# Designing an antibody against a Waddlia chondrophila protein

The target is a putative transcriptional regulator from Waddlia chondrophila.

Target sequence: MTLKKKKDPILVDFAAKVRNMRHSIPLTQEQLAERAGFHVNYIGGIERAERNPSLTSLCSLSKALGCPLKELLPKI

Starting antibody Fv, with heavy chain (HC) and light chain (LC) each numbered sequentially: VH: EVQLLESGGGLVQPGGSLRLSCAASGFTFSKHRMSWVRQAPGKGLEWVSAIWPGSGSTYYADSVKGRFTISRDNSKNTLYLQMNSLRAEDTAVYYCAKSVEYGRRFDFWGQGTLVTVSS VL: DIQMTQSPSSLSASVGDRVTITCRASQSILKMLNWYQQKPGKAPKLLIYAASRLQSGVPSRFSGSGSGTDFTLTISSLQPEDFATYYCQQFYSFPWTFGQGTKVEIK

Here is the predicted structure of the unmutated complex.
């Protein structure tokens, strides 16, 4: 039996929103990371839905993207 | 074809109230951040308020905070601005402005509606 | 708040002239700046976004440049229909703010 882990749909939706907003501004992943106070690899991991950021990381990302935090959150 | 049509402007006394509406068509209204931008006669542009499409979160310029309320009804494709405690300095043409999806630019503007606050 | 200061406040130029309008931000805004054109009695129209990106349908004689605090809108060969007031607008942080405008008059 394969025990493959599927990416969490919440993280997939979040990743898409972050990427779409970043592209529309536009910012590079490096520029977004710098604004948010993260390493660029962390932004990359977020946009690949590989990371589940903490509340404080979400707040920093919201500020760096210039959007309300609720706008980044998926509808549940 | 994108269309934004403002209405509800008029003459009002200081301290009075008005409700502006903006009827939207030609795009998926529910996916776009909407804003009000005003221009006093002979003056420049001043951003007033914005409302996000998903969360409905709102932002206001300091000059109107506490007096104006932006809202939207996605089922009616309509943006609103409730203006209370109006002052002479609120006299302006009020524009409804649409942002591109996810973007930070106003790609379409309505024709504007005039609000005059005078005794 | 981020203040946007345009220069000049007005200018007169002839058809065919190269026109340059500048916009200075009170702090770095990266490339988070838009340019709008407004003709008398009309709503503003988006020309340039993100400092240098030309909006669809806008003639190629319009261009934008700059980063940080200093930005430039250039009209390479002024046409009669370019008589208008031009506004820069920052979208780096709320409140979003506009420059005071630059009126371009055709001689």
């Amino acid at each position: 039996m394969t025990l493959k882990k599927k990416k969490d749909p919440i993280l997939v939706d979040f990743a898409a929103k972050v990427r779409n907003m970043r592209h529309s501004i536009p910012l590079t992943q490096e520029q977004l990371a710098e604004r948010a106070g993260f390493h660029v690899n962390y932004i990359g991991g977020i946009e690949r839905a590989e990371r589940n950021p903490s509340l404080t990381s979400l707040c920093s990302l919201s500020k760096a993207l210039g959007c309300p935090l609720k706008e980044l959150l998926p509808k549940i | 074809e994108v269309q934004l049509l403002e209405s509800g402007g008029g003459l009002v006394q200081p301290g009075g109230s008005l409700r502006l509406s903006c009827a939207a068509s030609g795009f998926t209204f529910s996916k776009h951040r909407m804003s009000w931008v005003r221009q006093a006669p002979g003056k420049g542009l001043e951003w007033v308020s914005a409302i996000w499409p998903g969360s409905g979160s709102t932002y206001y310029a300091d000059s109107v905070k506490g007096r104006f309320t932006i809202s939207r009804d996605n089922s009616k494709n309509t943006l609103y601005l409730q203006m209370n405690s109006l002052r002479a300095e609120d006299t302006a043409v009020y524009y409804c402005a649409k942002s591109v999806e996810y973007g930070r630019r106003f790609d379409f503007w309505g024709q504007g509606t005039l609000v005059t606050v005078s005794s | 708040d981020i203040q946007m200061t345009q220069s000049p406040s007005s200018l007169s130029a002839s058809v065919g002239d190269r026109v340059t309008i500048t916009c200075r931000a009170s702090q770095s805004i990266l490339k988070m700046l838009n340019w709008y054109q407004q003709k008398p009695g009309k709503a503003p129209k988006l020309l340039i976004y993100a400092a240098s990106r030309l909006q669809s349908g806008v003639p190629s004689r319009f261009s934008g440049s700059g980063s940080g605090t200093d930005f430039t809108l250039t009209i390479s060969s002024l046409q009669p229909e370019d008589f208008a007031t031009y506004y820069c607008q920052q979208f780096y942080s709320f409140p979003w703010t506009f420059g005071q405008g630059t009126k371009v008059e055709i001689k």

Every structure and binding verdict here is computed, not measured in an experiment.

## The heavy-chain loops and their light-chain neighbors

Q: Which way do HC W52D and S55R with LC L30T and F91N shift predicted affinity?

A: Downward from the parent sequence (the best design so far), and the pose moves. HC Trp52 lay against target Cys67, Pro68 and Glu71, while HC Ser55 hydrogen-bonded to that glutamate. Their replacements form salt bridges with target Lys17 and Asp13. LC position 30 leaves target Arg35 for Gly66, and LC position 91 loses target Ile25. The new charge pairs apparently cannot repay the lost packing.

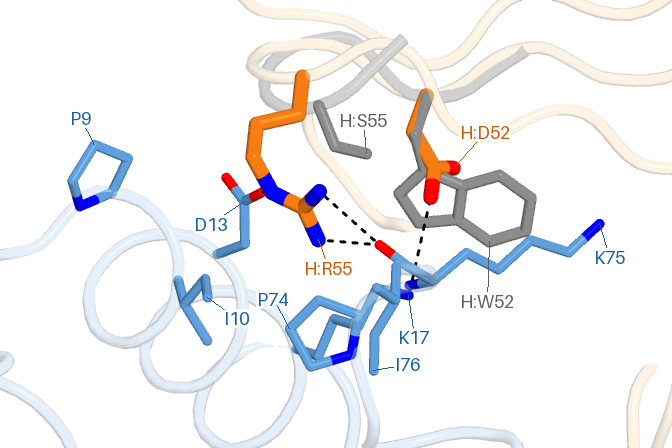
HC S55R and W52D near target Asp13, Lys17 and Lys75, with the parent laid onto the mutant's pose (old side chains gray, new orange, target blue). These views use one predicted model apiece and draw its polar contacts as dashes; only those that persist from model to model count as bonds in the text.

Q: How does the HC E101Y, Y102D mutant fare against the parent sequence?

A: Far worse in the prediction, with no reliable pose. In CDR-H3, HC Glu101 grazes target Ser24, and HC Tyr102 rests on target Asn20 and Met21. A short, charged aspartate may cover methionine poorly, though either change could be responsible.

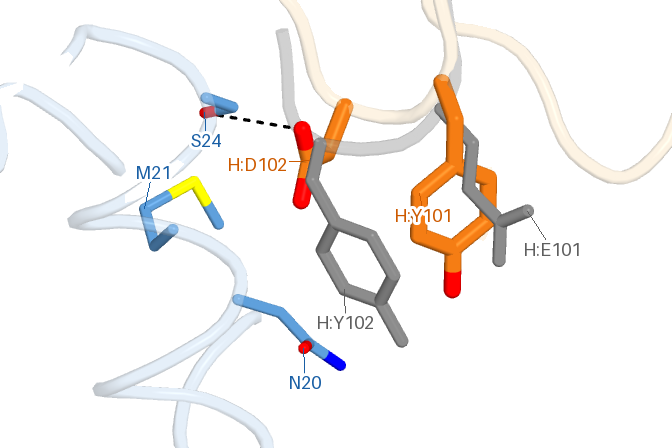
HC Y102D and E101Y beside target Asn20, Met21 and Ser24.

Q: Should I prioritize HC G54S with LC A50R, Y92R and F94Y?

A: No, predicted binding falls sharply and the pose is uncertain. In the parent, the HC Gly54 backbone bonds to target Glu71, and LC Tyr92 packs and hydrogen-bonds against target Arg35. LC Ala50 and Phe94 make only glancing contact. Placing arginine opposite arginine is one plausible cost.

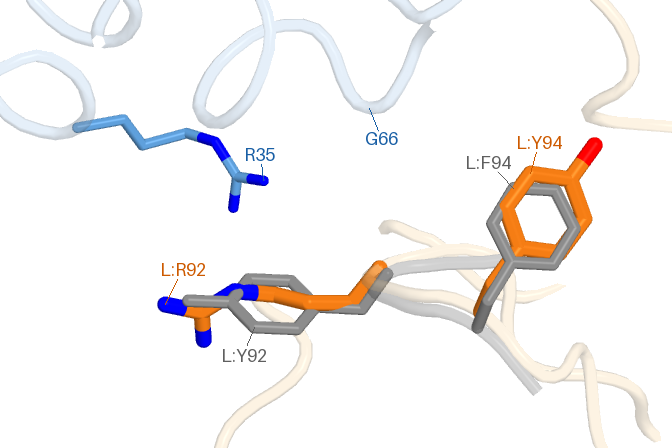
LC Y92R and F94Y near target Arg35 and Gly66, overlaid on the parent's pose.

Q: Does HC R104S increase predicted binding, decrease it or leave it unchanged?

A: It decreases it. HC Arg104 lies along target Ile25 and hydrogen-bonds to the backbone of target Leu65. Serine makes no lasting contact, probably because it is too short for either job.

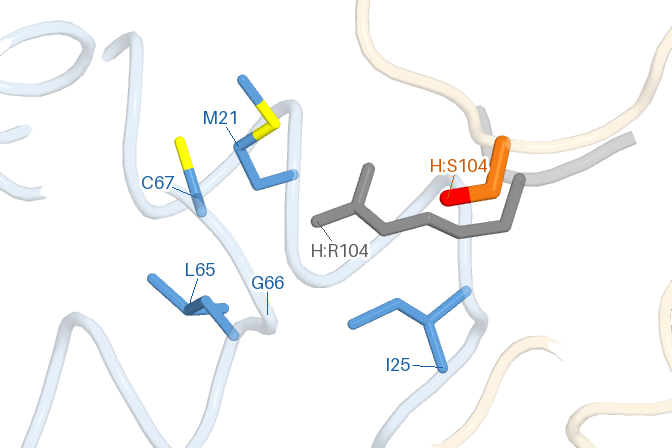
HC R104S near target Ile25 and Leu65.

Q: Where does predicted affinity go with HC P53A, Y102N and G103D plus LC L30F?

A: Steeply down, and no dependable pose emerges. The original residues touch target Glu71 (HC Pro53), Asn20 and Met21 (HC Tyr102), Ser24 (HC Gly103, faintly) and Arg35 (LC Leu30). Replacing proline and glycine could reshape two loops, but no single change is isolated.

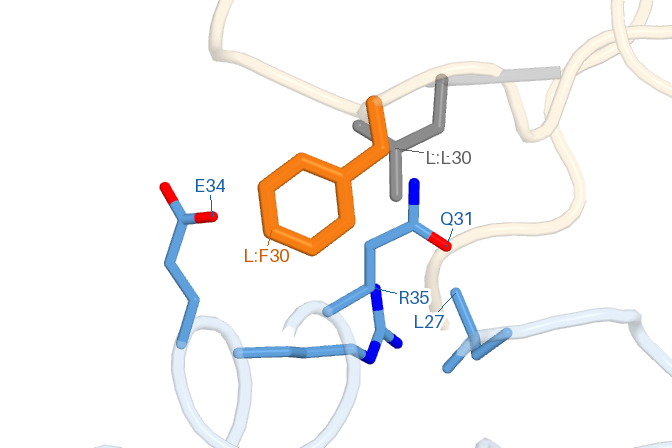
LC L30F beside target Leu27, Gln31, Glu34 and Arg35.

## CDR-H2 and the contacts around target Ile25

Q: How does HC P53K with Y59A compare with the parent sequence?

A: It is predicted to fare much worse and cannot be placed reliably. HC Pro53 sits against target Glu71, and HC Tyr59 against target Pro68. Lysine could in principle pair with the glutamate, but losing both rings may matter more.

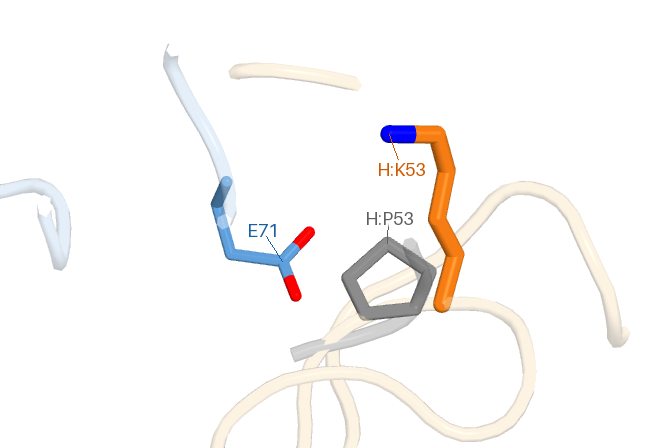
HC P53K beside target Glu71.

Q: Is LC A50D worth prioritizing?

A: No, expected binding drops a long way, leaving no trustworthy pose. LC Ala50, in CDR-L2, only brushes target Ile25 and Pro26. That nonpolar spot may have little tolerance for a larger, charged side chain.

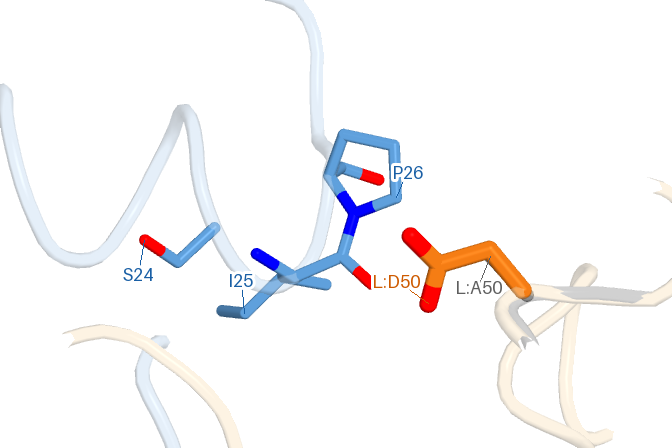
LC A50D near target Ile25 and Pro26, overlaid on the parent's pose.

Q: With HC W52L and P53G, is predicted binding increased, decreased or unchanged?

A: Greatly decreased, without a settled pose. HC Trp52 spans target Cys67, Pro68 and Glu71, and HC Pro53 also meets the glutamate. Leucine offers less surface and glycine less rigidity, so the pair may undo the loop's fit.

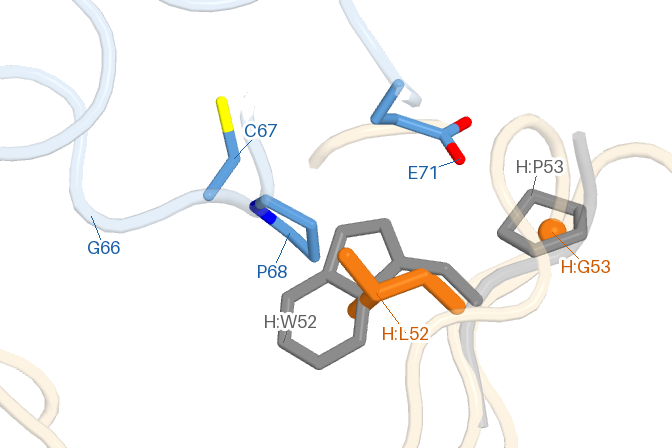
HC W52L and P53G near target Cys67, Pro68 and Glu71, overlaid on the parent's pose.

Q: In which direction do HC P53D, S55R and Y102F with LC R53K move predicted affinity?

A: Far downward, and the pose is unresolved. Two changes are conservative: HC Tyr102 lies on target Asn20 and Met21, and LC Arg53 on target Pro26. The others put an acid beside target Glu71 and replace a serine that bonds to it, making them the likelier suspects.

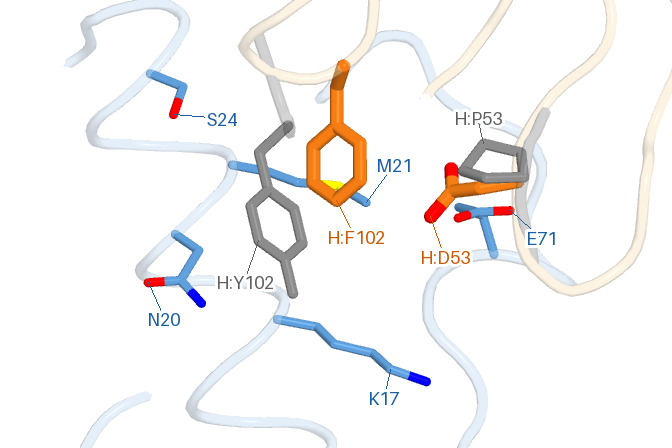
HC Y102F and P53D near target Asn20, Met21 and Glu71, overlaid on the parent's pose.

Q: How does the HC Y59M mutant fare?

A: Better in the prediction, so it becomes the parent sequence. Methionine packs against target Pro68 as tyrosine did. HC Ser57 gains a hydrogen bond to target Glu71 while HC Gly54 loses one, and LC Met32 slips off target Ile25. These trades do not clearly explain the gain.

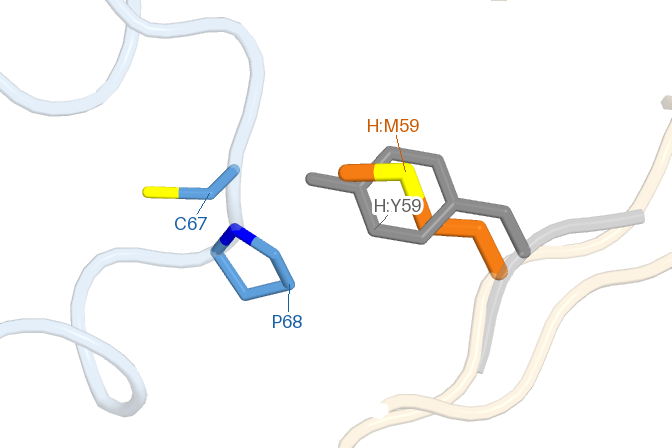
HC Y59M beside target Cys67 and Pro68.

Q: Should HC S57G go on my shortlist?

A: No, predicted binding falls heavily. HC Ser57 touches target Pro68 and hydrogen-bonds to Glu71, whereas glycine offers only a backbone bond to the glutamate. Despite some added LC packing, HC Glu101, Gly103 and Arg105 all lose hydrogen bonds to target Ser24. This small side chain seems to help seat the whole antibody.

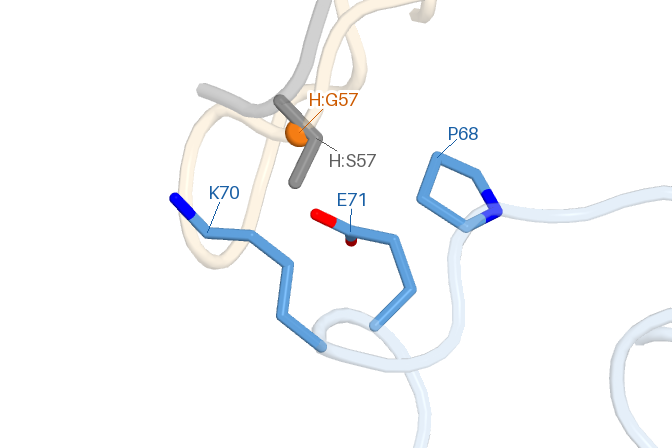
HC S57G near target Pro68 and Glu71.

Q: Does LC F91L raise, lower or preserve predicted binding?

A: It lowers it greatly, and no convincing pose remains. LC Phe91 hardly reaches target Ile25 in this parent, so contacts explain little. Its ring may instead support the neighboring loops.

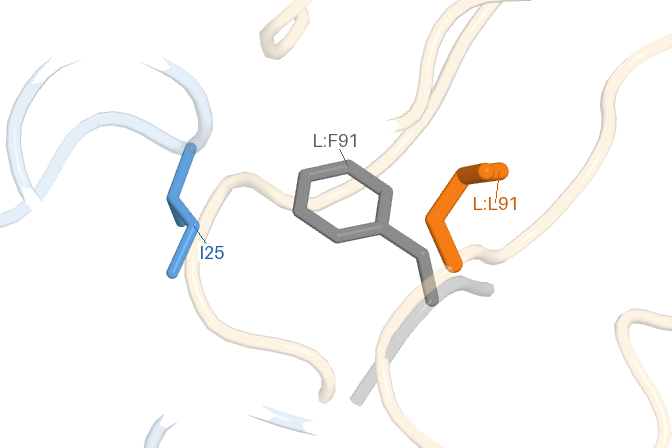
LC F91L beside target Ile25.

## The sites facing target Leu65, Arg35 and Glu71

Q: Which way does predicted affinity move with HC S55T, M59Y and R104A plus LC R53E?

A: Sharply down. HC Thr55 keeps the hydrogen bonds to target Glu71 but leaves Lys70, and HC Tyr59 still meets target Pro68. HC Ala104 gives up target Ile25 and Leu65, and LC Glu53 gives up target Pro26. Shortening HC position 104 probably contributes, as it did with serine.

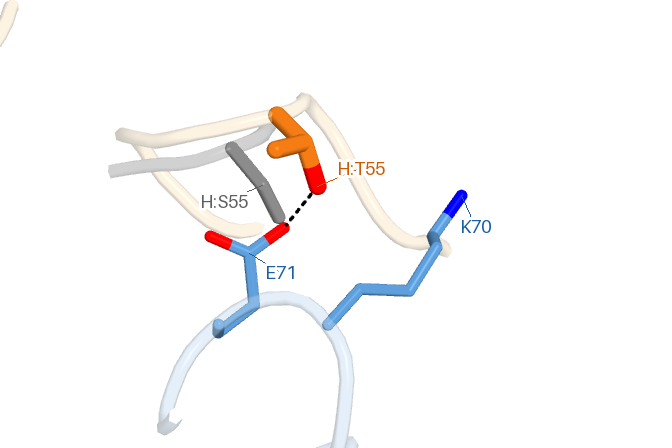
HC S55T beside target Lys70 and Glu71.

Q: How does HC R104H with LC L30W measure up to the parent sequence?

A: It is predicted to do better, and both changes carry forward. HC His104 keeps arginine's contact with target Ile25 and its bond to the Leu65 backbone, and also touches Gly66. LC Leu30 has no stable contact in this parent, whereas tryptophan spreads across target Leu27, Gln31, Glu34 and Arg35. The added surface plausibly helps, though the credit cannot be divided.

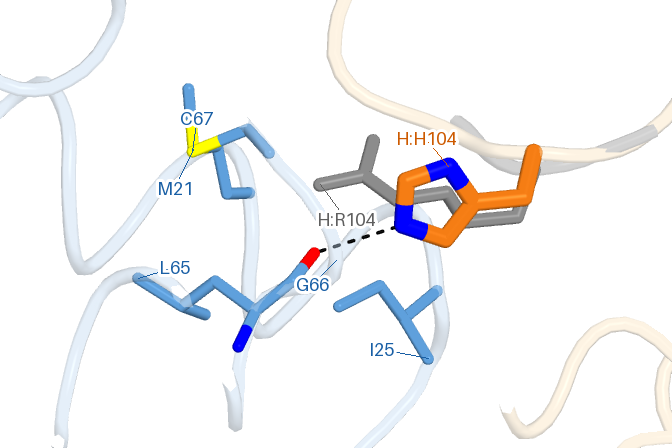
HC R104H near target Ile25, Leu65 and Gly66.

Q: Should I prioritize HC G56Y and M59Y with LC R53N and Y92E?

A: Yes, predicted binding rises, making this the parent sequence. LC Glu92 replaces tyrosine's packing and backbone bond to target Arg35 with a salt bridge. HC Tyr59 stays on target Pro68, while HC Tyr56 and LC Asn53 weaken to passing contacts with target Glu71 and Pro26, respectively. HC Ser55 gains a hydrogen bond to target Glu71 as HC Ser57 lets go of it. The charge pair is an appealing explanation, but it is not tested alone.

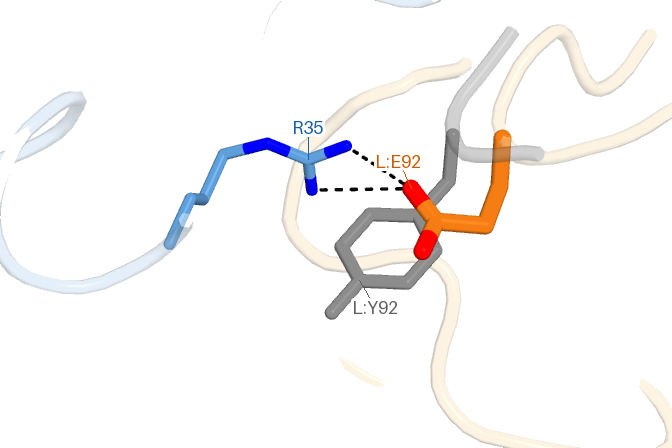
LC Y92E beside target Arg35.

Q: Is predicted binding increased, decreased or unchanged by HC S55Y?

A: Essentially unchanged, so the parent keeps serine. Tyrosine retains contact with target Lys70 and Glu71, reaches Lys75, and trades one Glu71 hydrogen bond for a bond to the Pro74 backbone. However, HC Trp52 loses target Gly66 and Cys67, and HC Pro53 loses target Glu71. Gains and losses appear to cancel.

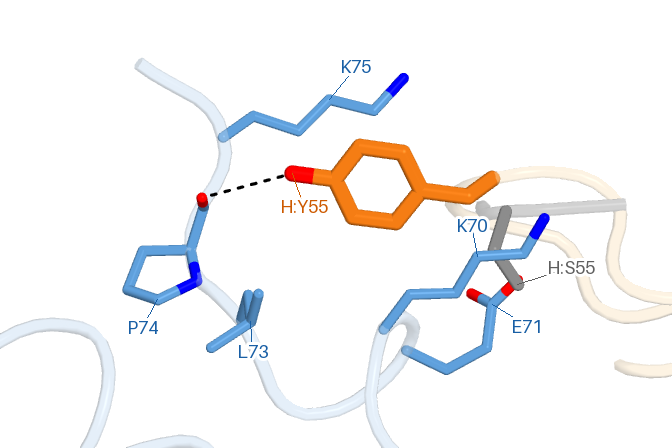
HC S55Y near target Lys70, Glu71, Pro74 and Lys75.

Q: Where do HC E101H and Y102Q with LC K31E and N53I send predicted affinity?

A: A long way down. HC position 101 loses its backbone bond to target Ser24. HC Gln102 keeps target Met21 and bonds to Glu71, but abandons Lys17 and Asn20. LC Glu31 loses lysine's hydrogen bonds to target Gln31 and the Pro26 backbone. Closer packing of LC Ile53 on that proline seems insufficient compensation.

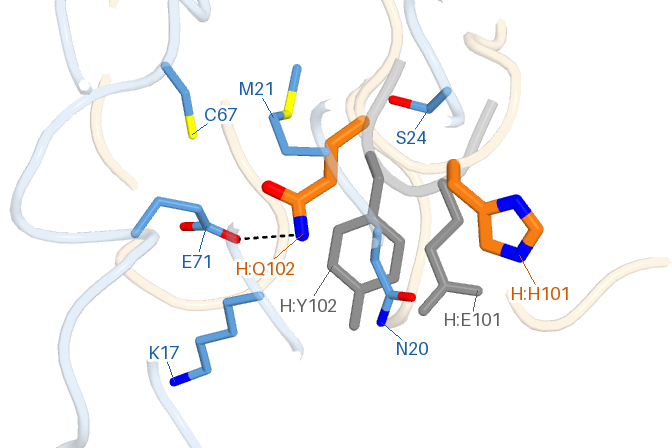
HC Y102Q and E101H near target Asn20, Met21, Ser24 and Glu71.

## What this target wants from a binder

The best design carries HC G56Y and R104H with LC L30W, R53N and Y92E, and HC position 59 is back to tyrosine. Its modelled interface is confident, and it is predicted to bind far better than the start.

Final sequence: VH: EVQLLESGGGLVQPGGSLRLSCAASGFTFSKHRMSWVRQAPGKGLEWVSAIWPGSYSTYYADSVKGRFTISRDNSKNTLYLQMNSLRAEDTAVYYCAKSVEYGHRFDFWGQGTLVTVSS VL: DIQMTQSPSSLSASVGDRVTITCRASQSIWKMLNWYQQKPGKAPKLLIYAASNLQSGVPSRFSGSGSGTDFTLTISSLQPEDFATYYCQQFESFPWTFGQGTKVEIK

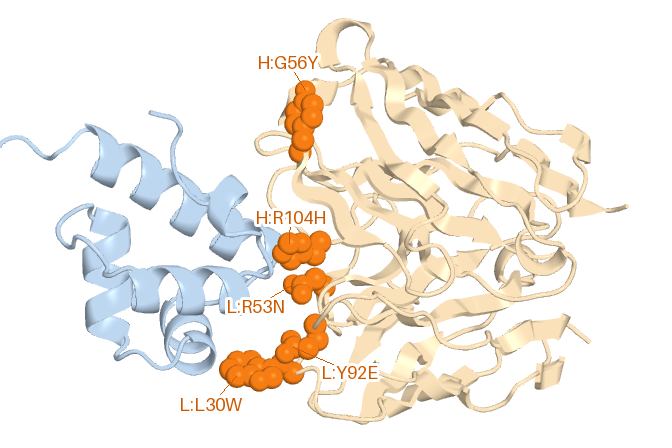
The final complex, with the target pale blue, the binder pale orange and side chains that differ from the start as orange spheres.

Around target Pro68 and Glu71, the predictions favor broad packing from HC Trp52, proline at HC 53, serine at HC 57, and tyrosine or methionine at HC 59. Serine and tyrosine do about equally well at HC 55.

In CDR-H3, they favor HC Tyr102 over target Lys17, Asn20 and Met21, with HC Glu101, Gly103 and Arg105 bonding to target Ser24. HC 104 appears to need a side chain, such as arginine or histidine, that both reaches target Ile25 and bonds to the Leu65 backbone.

On the light chain, the favored combination sets LC Trp30 and an acidic Glu92 against target Arg35, with LC Lys31 bonding to target Pro26 and Gln31. Those preferences, like the ones at HC 52, 53 and 102, rest on mutants with several changes.

The clearest things to avoid come from single changes: the predictions disfavor shortening HC 104 to serine, removing the HC Ser57 side chain, putting aspartate at LC 50 and swapping LC Phe91 for leucine.